The target is the EDD domain protein, DegV family, from Amedibacillus dolichus.

Target sequence: MIRILADTSTLYSTAEGKEKNIIITPLSVSLDNQTYREFDEISSKQFLEMLKNGSMPVSSQPSIGDKMDIYASYENDEIIDLTIADGLSGTYQSACMARSEQPHAKHIHVVNTTTLCGPHRYLVQKAIKLVEQGIGCEEILAALQESINDNISFLIPQDYSFLKRGGRLTPAAAALGGLLKLVAIMTQTSDGSRLEKYAVKRTWKGAMEEMLKCFKERGINQDYYISVAHADNLERAEYVKSIVEKELQCEVEILELSPVFITQGGPGCVALQAIKR

Starting minibinder sequence: MRRLSDEEIRELIRKYIAELRELAKRSYPASRRSLEEVRRRVRELIREHASSPEQAEELRRFFREAIRGVRLPG

The predicted pose of the binder on its target:
Amino acid sequence: MIRILADTSTLYSTAEGKEKNIIITPLSVSLDNQTYREFDEISSKQFLEMLKNGSMPVSSQPSIGDKMDIYASYENDEIIDLTIADGLSGTYQSACMARSEQPHAKHIHVVNTTTLCGPHRYLVQKAIKLVEQGIGCEEILAALQESINDNISFLIPQDYSFLKRGGRLTPAAAALGGLLKLVAIMTQTSDGSRLEKYAVKRTWKGAMEEMLKCFKERGINQDYYISVAHADNLERAEYVKSIVEKELQCEVEILELSPVFITQGGPGCVALQAIKR
Amino acid sequence: MRRLSDEEIRELIRKYIAELRELAKRSYPASRRSLEEVRRRVRELIREHASSPEQAEELRRFFREAIRGVRLPG
């Protein structure tokens, strides 16, 4: 039997994953010396309230032991573990460690998806659908890689200081200043391991035009899963969705960012993402 | 080569893990590289100092149990 594993970077809770036969492990946030598994122990709404009163949070991955225990529970199965982008999280490295300690390691496929949020969410949806169709493990991995090879992510922070503190920026991006009242468009480096500056615009309209230009140049169309994720900024997410749907004649899903993503991108951030189906 | 005793090996493993935990509190990029480095150092330590395949396996199990609680930044 083939088991699909992922984490809350997919924006699925553990419970939502269970309903879909996907084993979701929660990422965590820490604030004021307390650690919370996102969704399970703290909602995004609760987390936003806590940020008003607390110190700056940090995010963490599942413990290595949690991953080991999950792998051991499926010793007779093929395991496909789809991790959040290595470099933006240590989850891939921890999963590789957990795999190496298993007698059935050859049946554990740890995949650095180089994705997060919407694209990562889509990859687990694709994986479980292929499992349900009776597709073999090697063929599933190849199909997922095709999608992974064709994805793009844009992040527009409302407060750049959250990204600067998070340690996921390239050195050049971490050194950026003078962004007050500007709209920064961030994207992943080519290996997906860090965030870098894509463009800086004076208006949200200019930023939207820049992201649309990129989507058009890349040929993003109905063969792509497209999402807009936000941290307490539904109005902006709806603005982005309406424009992308109109200009590209595609469906766009609105998603709500989890506490871990709020920790890194800050309240008010918006992410426009696409991945080839 | 001066072989370390079983307890000396275990103490070094605990020390490497404690250093990793401390670093994970402060720095995401450094802590990720540090997990890879700890794994490598433990493999070398066991290869160099274990007196038998059975002891090597026991030390790998000890490391496996000791590292379970490590939670790297996400």

All structures and effects on binding described here are computed estimates, and none has been tested by experiment.

The first round mutates the binder's last residue, glycine 74, to leucine. The glycine hydrogen-bonds through its backbone to the target's Ser59 and Ser89. Computed for this mutation: much tighter binding, making the variant the incumbent, the best design so far. Leu74 keeps those bonds, adds one to the target's Gly90, and packs against its Leu27, Ser59, Ser60, Ser89 and Val260. The side chain probably fills a partly hydrophobic space that glycine leaves empty.

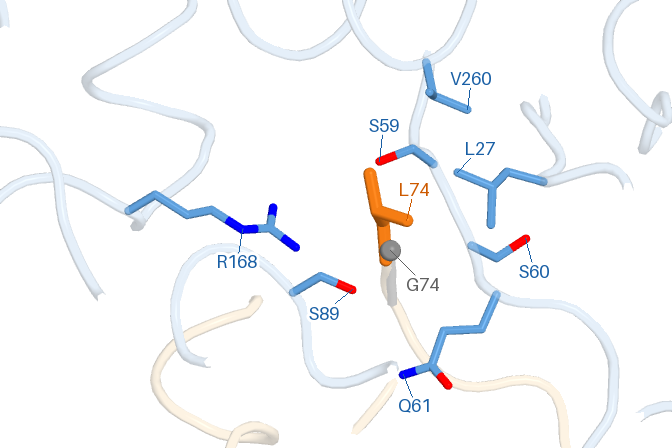
Glycine 74 to leucine near the target's Leu27, Ser59 and Val260, with the old residue gray, the new one orange and target residues blue. Here and below, any dashes link polar atoms that lie close in one sampled model; a bond that most other predictions lack is treated as absent in the text.

Round two changes tyrosine 28 to glutamate and leucine 74 to threonine. The loop residue Tyr28 lies against the target's Gly87, Leu88, Ser89 and Arg168 and bonds to the backbone there, while Leu74 reaches Val260. Introduce both and the prediction is no real shift in binding, so the incumbent stays. Glu28 only grazes the target and Thr74 loses Val260. New hydrogen bonds may compensate: Thr74 to the target's Ser59 and Arg168, and binder Ser27 to its Arg165 and Arg168.

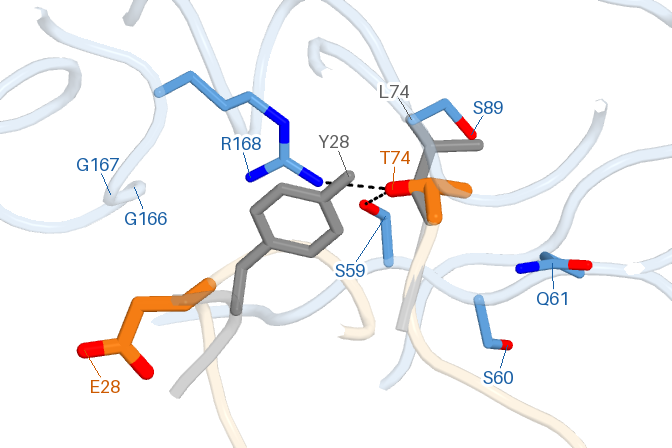
Leucine 74 to threonine and tyrosine 28 to glutamate, with the target's Ser59, Ser89 and Arg168.

Round three takes leucine 35 to alanine in the second helix, where the leucine contacts the target's Ile64, Ser94 and Met97. The variant's predicted binding parallels the incumbent's, and it is set aside. Ala35 hardly reaches the target, but binder Arg43 gains a salt bridge to the target's Glu101, possibly offsetting the lost packing.

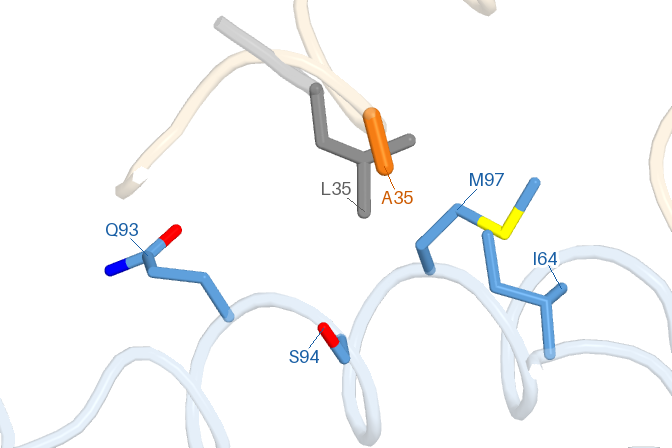
Leucine 35 to alanine, with the target's Ile64, Ser94 and Met97.

Round four revisits both sites with tyrosine 28 to valine and leucine 35 to threonine, replacing the ring on the target's Gly87 loop and the side chain on its Ile64. If you make these mutations, modeled binding goes down sharply. Val28 makes only glancing contact, and Thr35 retains just the target's Met97. Shrinking both probably costs too much packing, though their shares cannot be separated.

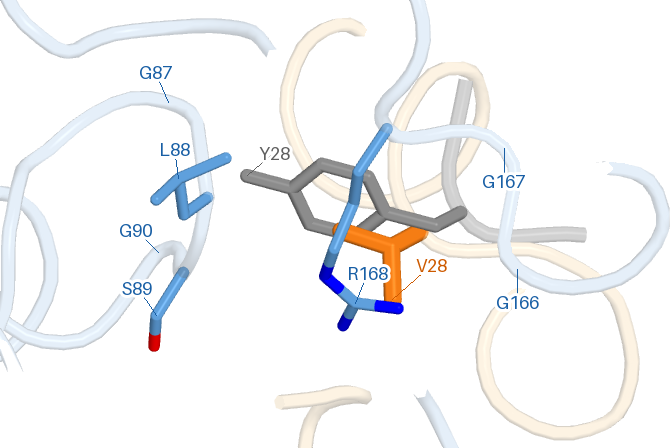
Tyrosine 28 to valine, with the target's Gly87, Ser89 and Arg168.

Round five mutates arginine 32 to tyrosine and arginine 33 to glycine. In the binder's loop, Arg32 rests on the target's Gly87, near the like charge of its Arg194, while Arg33 has no steady contact. Computed for the pair: tighter binding, and both are carried forward. Tyr32 hydrogen-bonds to the target's Asp86 and Gln93 and packs on Gly87, Gly90 and Gln93, and the Gly33 backbone also bonds to Gln93. Relieved repulsion and a better-fitting loop may both contribute.

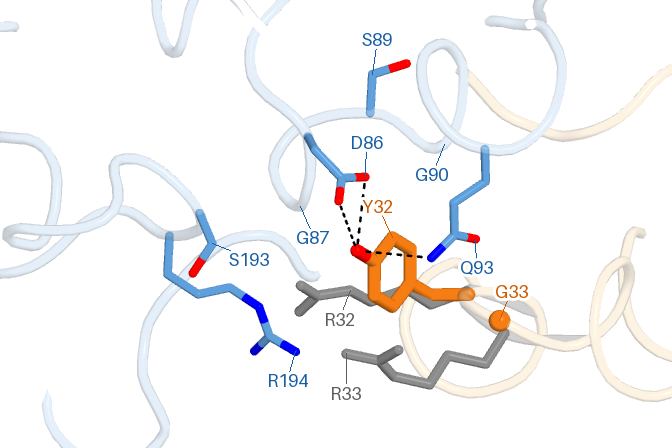
Arginine 32 to tyrosine and arginine 33 to glycine, with the target's Asp86, Gln93 and Arg194.

Round six tries tyrosine 28 to leucine and arginine 64 to isoleucine. Tyr28 still bonds to the target's Gly87 loop, and Arg64, in the third helix, forms a salt bridge with its Glu101. Introduce these and what you get is a predicted decline in binding. Leu28 scarcely meets the target, and Ile64 of the binder keeps its packing but cannot pair charges. Either loss could be responsible, even though binder Arg60 picks up a bridge to Glu101.

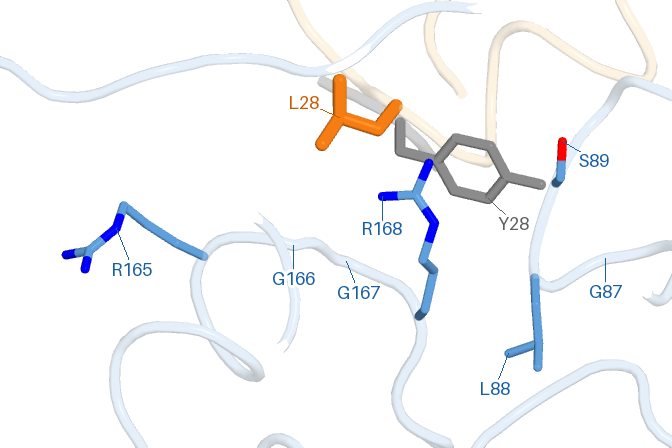
Tyrosine 28 to leucine, with the target's Gly87, Ser89 and Arg168.

Round seven changes tyrosine 28 to phenylalanine and glutamate 36 to leucine. The tyrosine both packs and hydrogen-bonds, whereas Glu36, in the second helix, has no lasting target contact. This variant's modeled binding outperforms the incumbent's, and it takes over. Phe28 gives up the hydrogen bonds but stays against the target's Gly87, Ser89 and Arg168, while Leu36 packs on its Gln93 and Met97. Keeping the ring while adding hydrophobic contact plausibly explains the gain.

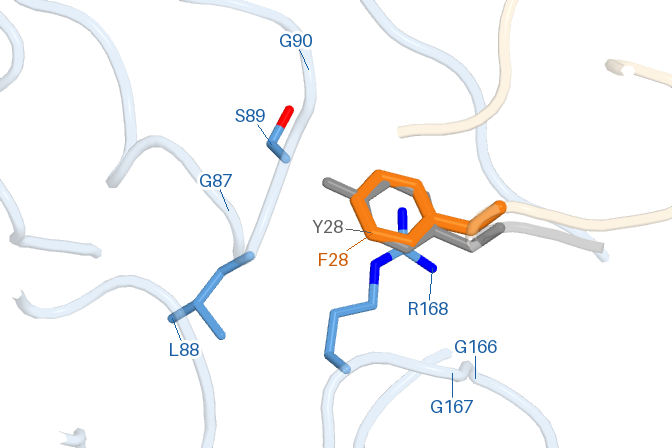
Tyrosine 28 to phenylalanine, with the target's Gly87, Ser89 and Arg168.

Round eight restores two starting residues: phenylalanine 28 to tyrosine and tyrosine 32 to arginine. Both rings lie on the target's Gly87, and Tyr32 also bonds to its Asp86 and Gln93. If you make these reversions, predicted binding goes down. Tyr28 packs as before and regains a hydrogen bond, but Arg32 loses the tyrosine's bonds and again approaches the target's Arg194. That makes position 32 the likelier cause.

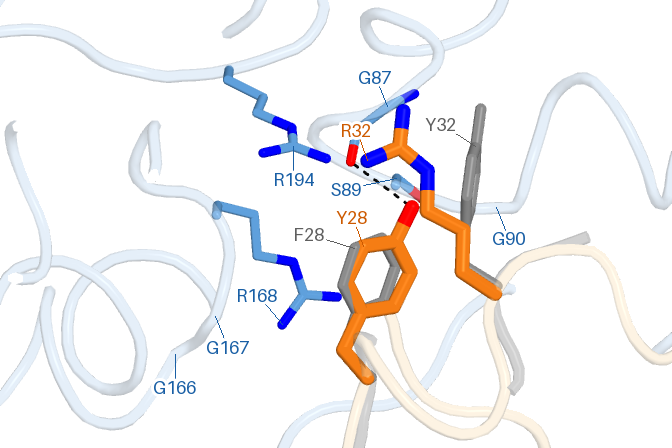
Phenylalanine 28 to tyrosine and tyrosine 32 to arginine, with the target's Gly87, Arg168 and Arg194.

Round nine mutates proline 73 to threonine in the binder's tail, where the proline's backbone bonds to the target's Gln61. Computed for this mutation: much weaker binding. The bond survives, so local contacts do not explain the drop. Farther away, binder Tyr32 and Gly33 lose their bonds to the target's Gln93. Proline's rigidity may help hold the whole binder in position.

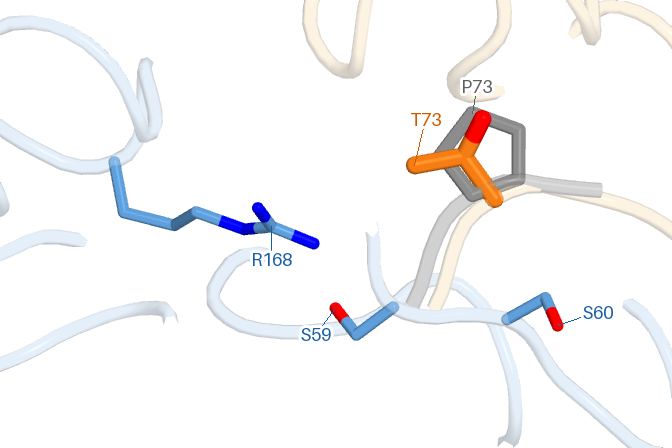
Proline 73 to threonine, with the target's Ser59, Ser60 and Arg168.

Round ten changes valine 38 to alanine, at a second-helix position with no steady target contact. Introduce it and the expected result is a decline in binding. Ala38 also stays clear of the target, yet contacts slip elsewhere, including that of binder Ile67 with the target's Ile64. The valine may support the fold that presents the binding residues.

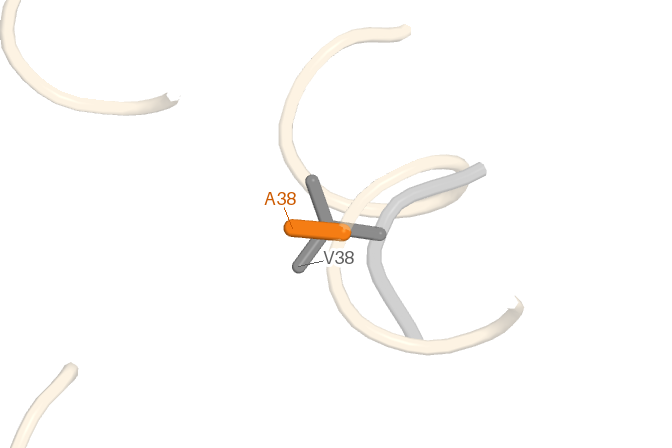
Valine 38 to alanine, with no target residue near enough to draw.

Round eleven pairs isoleucine 46 to valine with isoleucine 67 to valine. Ile46 is off the interface, while Ile67, in the third helix, touches the target's Ile64 and Met97. The variant's computed binding parallels that of the incumbent, which remains. Val67 loses Met97 but keeps Ile64, so a smaller side chain with similar branching appears adequate.

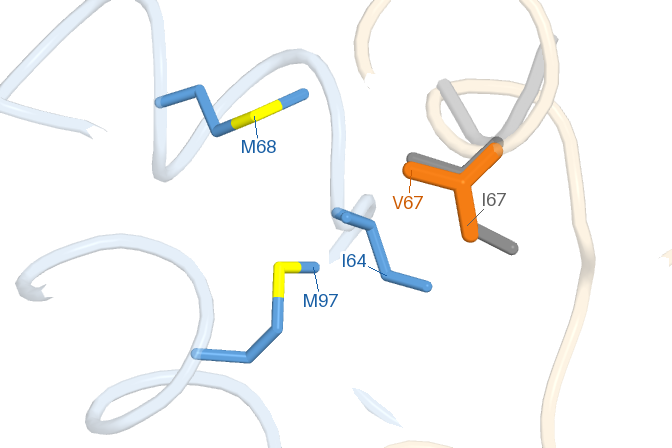
Isoleucine 67 to valine, with the target's Ile64, Met68 and Met97.

Round twelve tries proline 29 to glutamate and arginine 43 to histidine. Pro29 touches the target's Gly167, and Arg43 forms a salt bridge with its Glu101. If you make both, predicted binding stays put, and neither is kept. Glu29 still meets Gly167 and His43 hydrogen-bonds to Glu101, so each seems a workable substitute here.

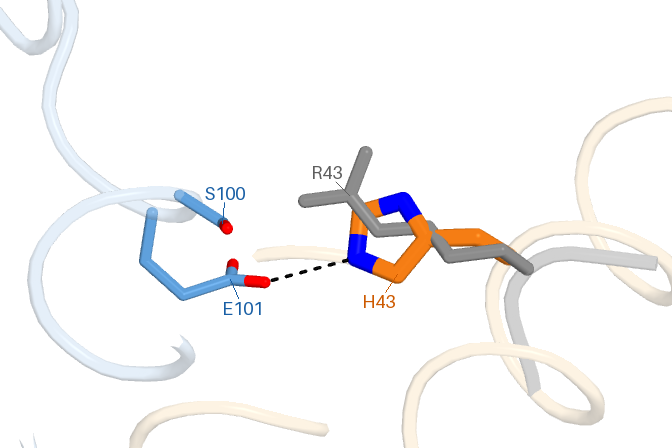
Arginine 43 to histidine, with the target's Ser100 and Glu101.

Round thirteen mutates arginine 39 to alanine. This second-helix arginine packs on the target's Met97, hydrogen-bonds to Ser100 and pairs with Glu101. Computed for the mutation: essentially unaltered binding, leaving the incumbent in place. Ala39 merely brushes Met97. The lost contacts may be dispensable because binder Arg43 and Arg64 also engage the target's Glu101.

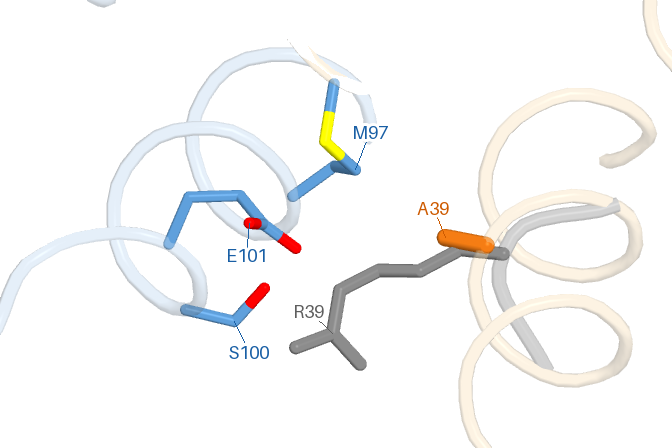
Arginine 39 to alanine, with the target's Met97, Ser100 and Glu101.

Round fourteen combines leucine 35 to alanine with arginine 43 to histidine, replacing the residues that meet the target's Ile64 patch and its Glu101. Introduce them together and what you get is a steep predicted decline in binding. Ala35 loses steady contact, while His43 hydrogen-bonds to Glu101. Each mutation was tolerated in another setting, but Arg43's salt bridge accompanied Ala35 in round three, so this pairing may remove the compensation.

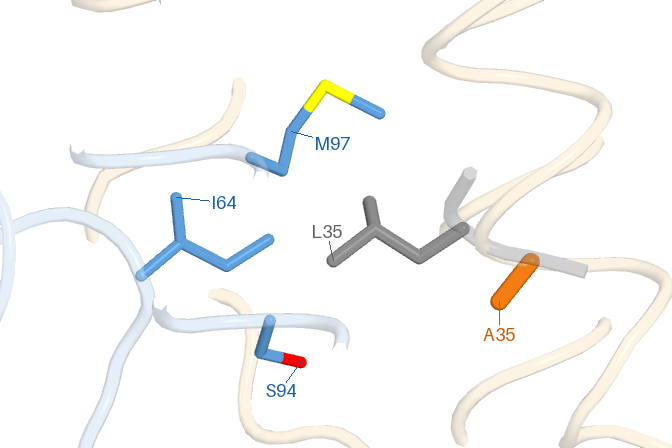
Leucine 35 to alanine, with the target's Ile64, Ser94 and Met97.

Round fifteen changes phenylalanine 28 to leucine and isoleucine 67 to leucine. Phe28 covers the target's Gly87, Ser89 and Arg168, and Ile67 meets its Ile64 and Met97. The variant's modeled binding underperforms the incumbent's by a wide margin. Leu28 retains only Arg168, and Leu67 makes just faint contact. Both are still hydrophobic, so shape is the probable problem, at either site or both.

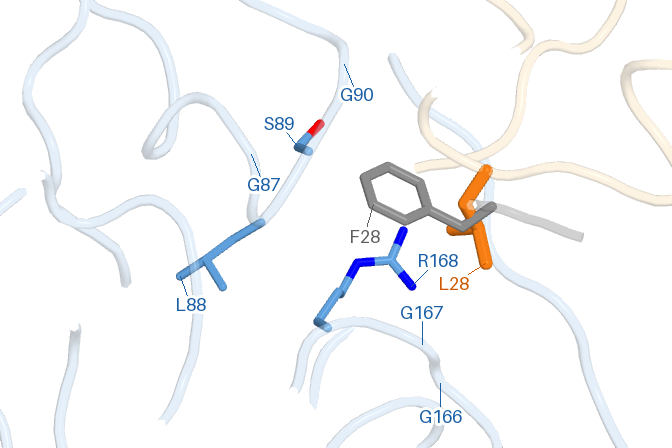
Phenylalanine 28 to leucine, with the target's Gly87, Ser89 and Arg168.

The best design overall is the incumbent from round seven, predicted to bind far better than the start. It carries glycine 74 to leucine, arginine 32 to tyrosine, arginine 33 to glycine, tyrosine 28 to phenylalanine and glutamate 36 to leucine.

Final sequence: MRRLSDEEIRELIRKYIAELRELAKRSFPASYGSLLEVRRRVRELIREHASSPEQAEELRRFFREAIRGVRLPL

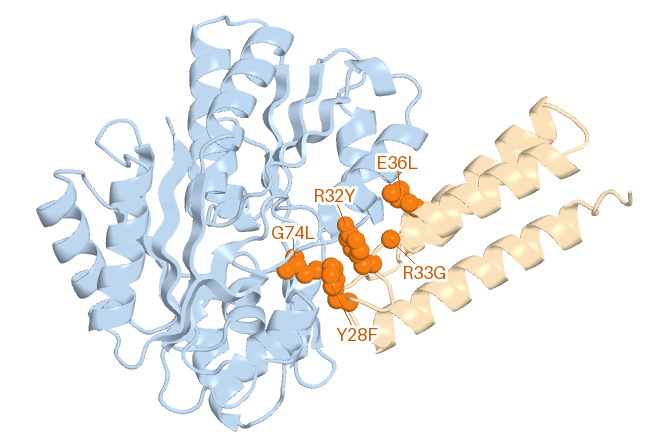
The final complex, with the target pale blue, the binder pale orange and side chains that differ from the start as orange spheres.

For this target, the predictions favor a binder tail that hydrogen-bonds through its backbone to the target's Ser59 and Gln61, with Pro73 preceding a side chain that fills the space near the target's Leu27. Leucine at 74 gives the only gain traced to a single mutation. Against the target's Gly87 loop, they favor Phe28 and Tyr32, accompanied by Gly33. Variants with valine or leucine at 28 all fare worse, though always with a second mutation, and glutamate holds level alongside Thr74.

The target's Ile64 and Met97 suit hydrophobic binder residues: leucine at 35 and 36, and isoleucine or valine at 67. Its Glu101 suits nearby arginines, such as those at 43 and 64, although Arg39 is expendable. The predictions argue against positive charge at binder position 32, trimming Val38, and weakening positions 35 and 43 together.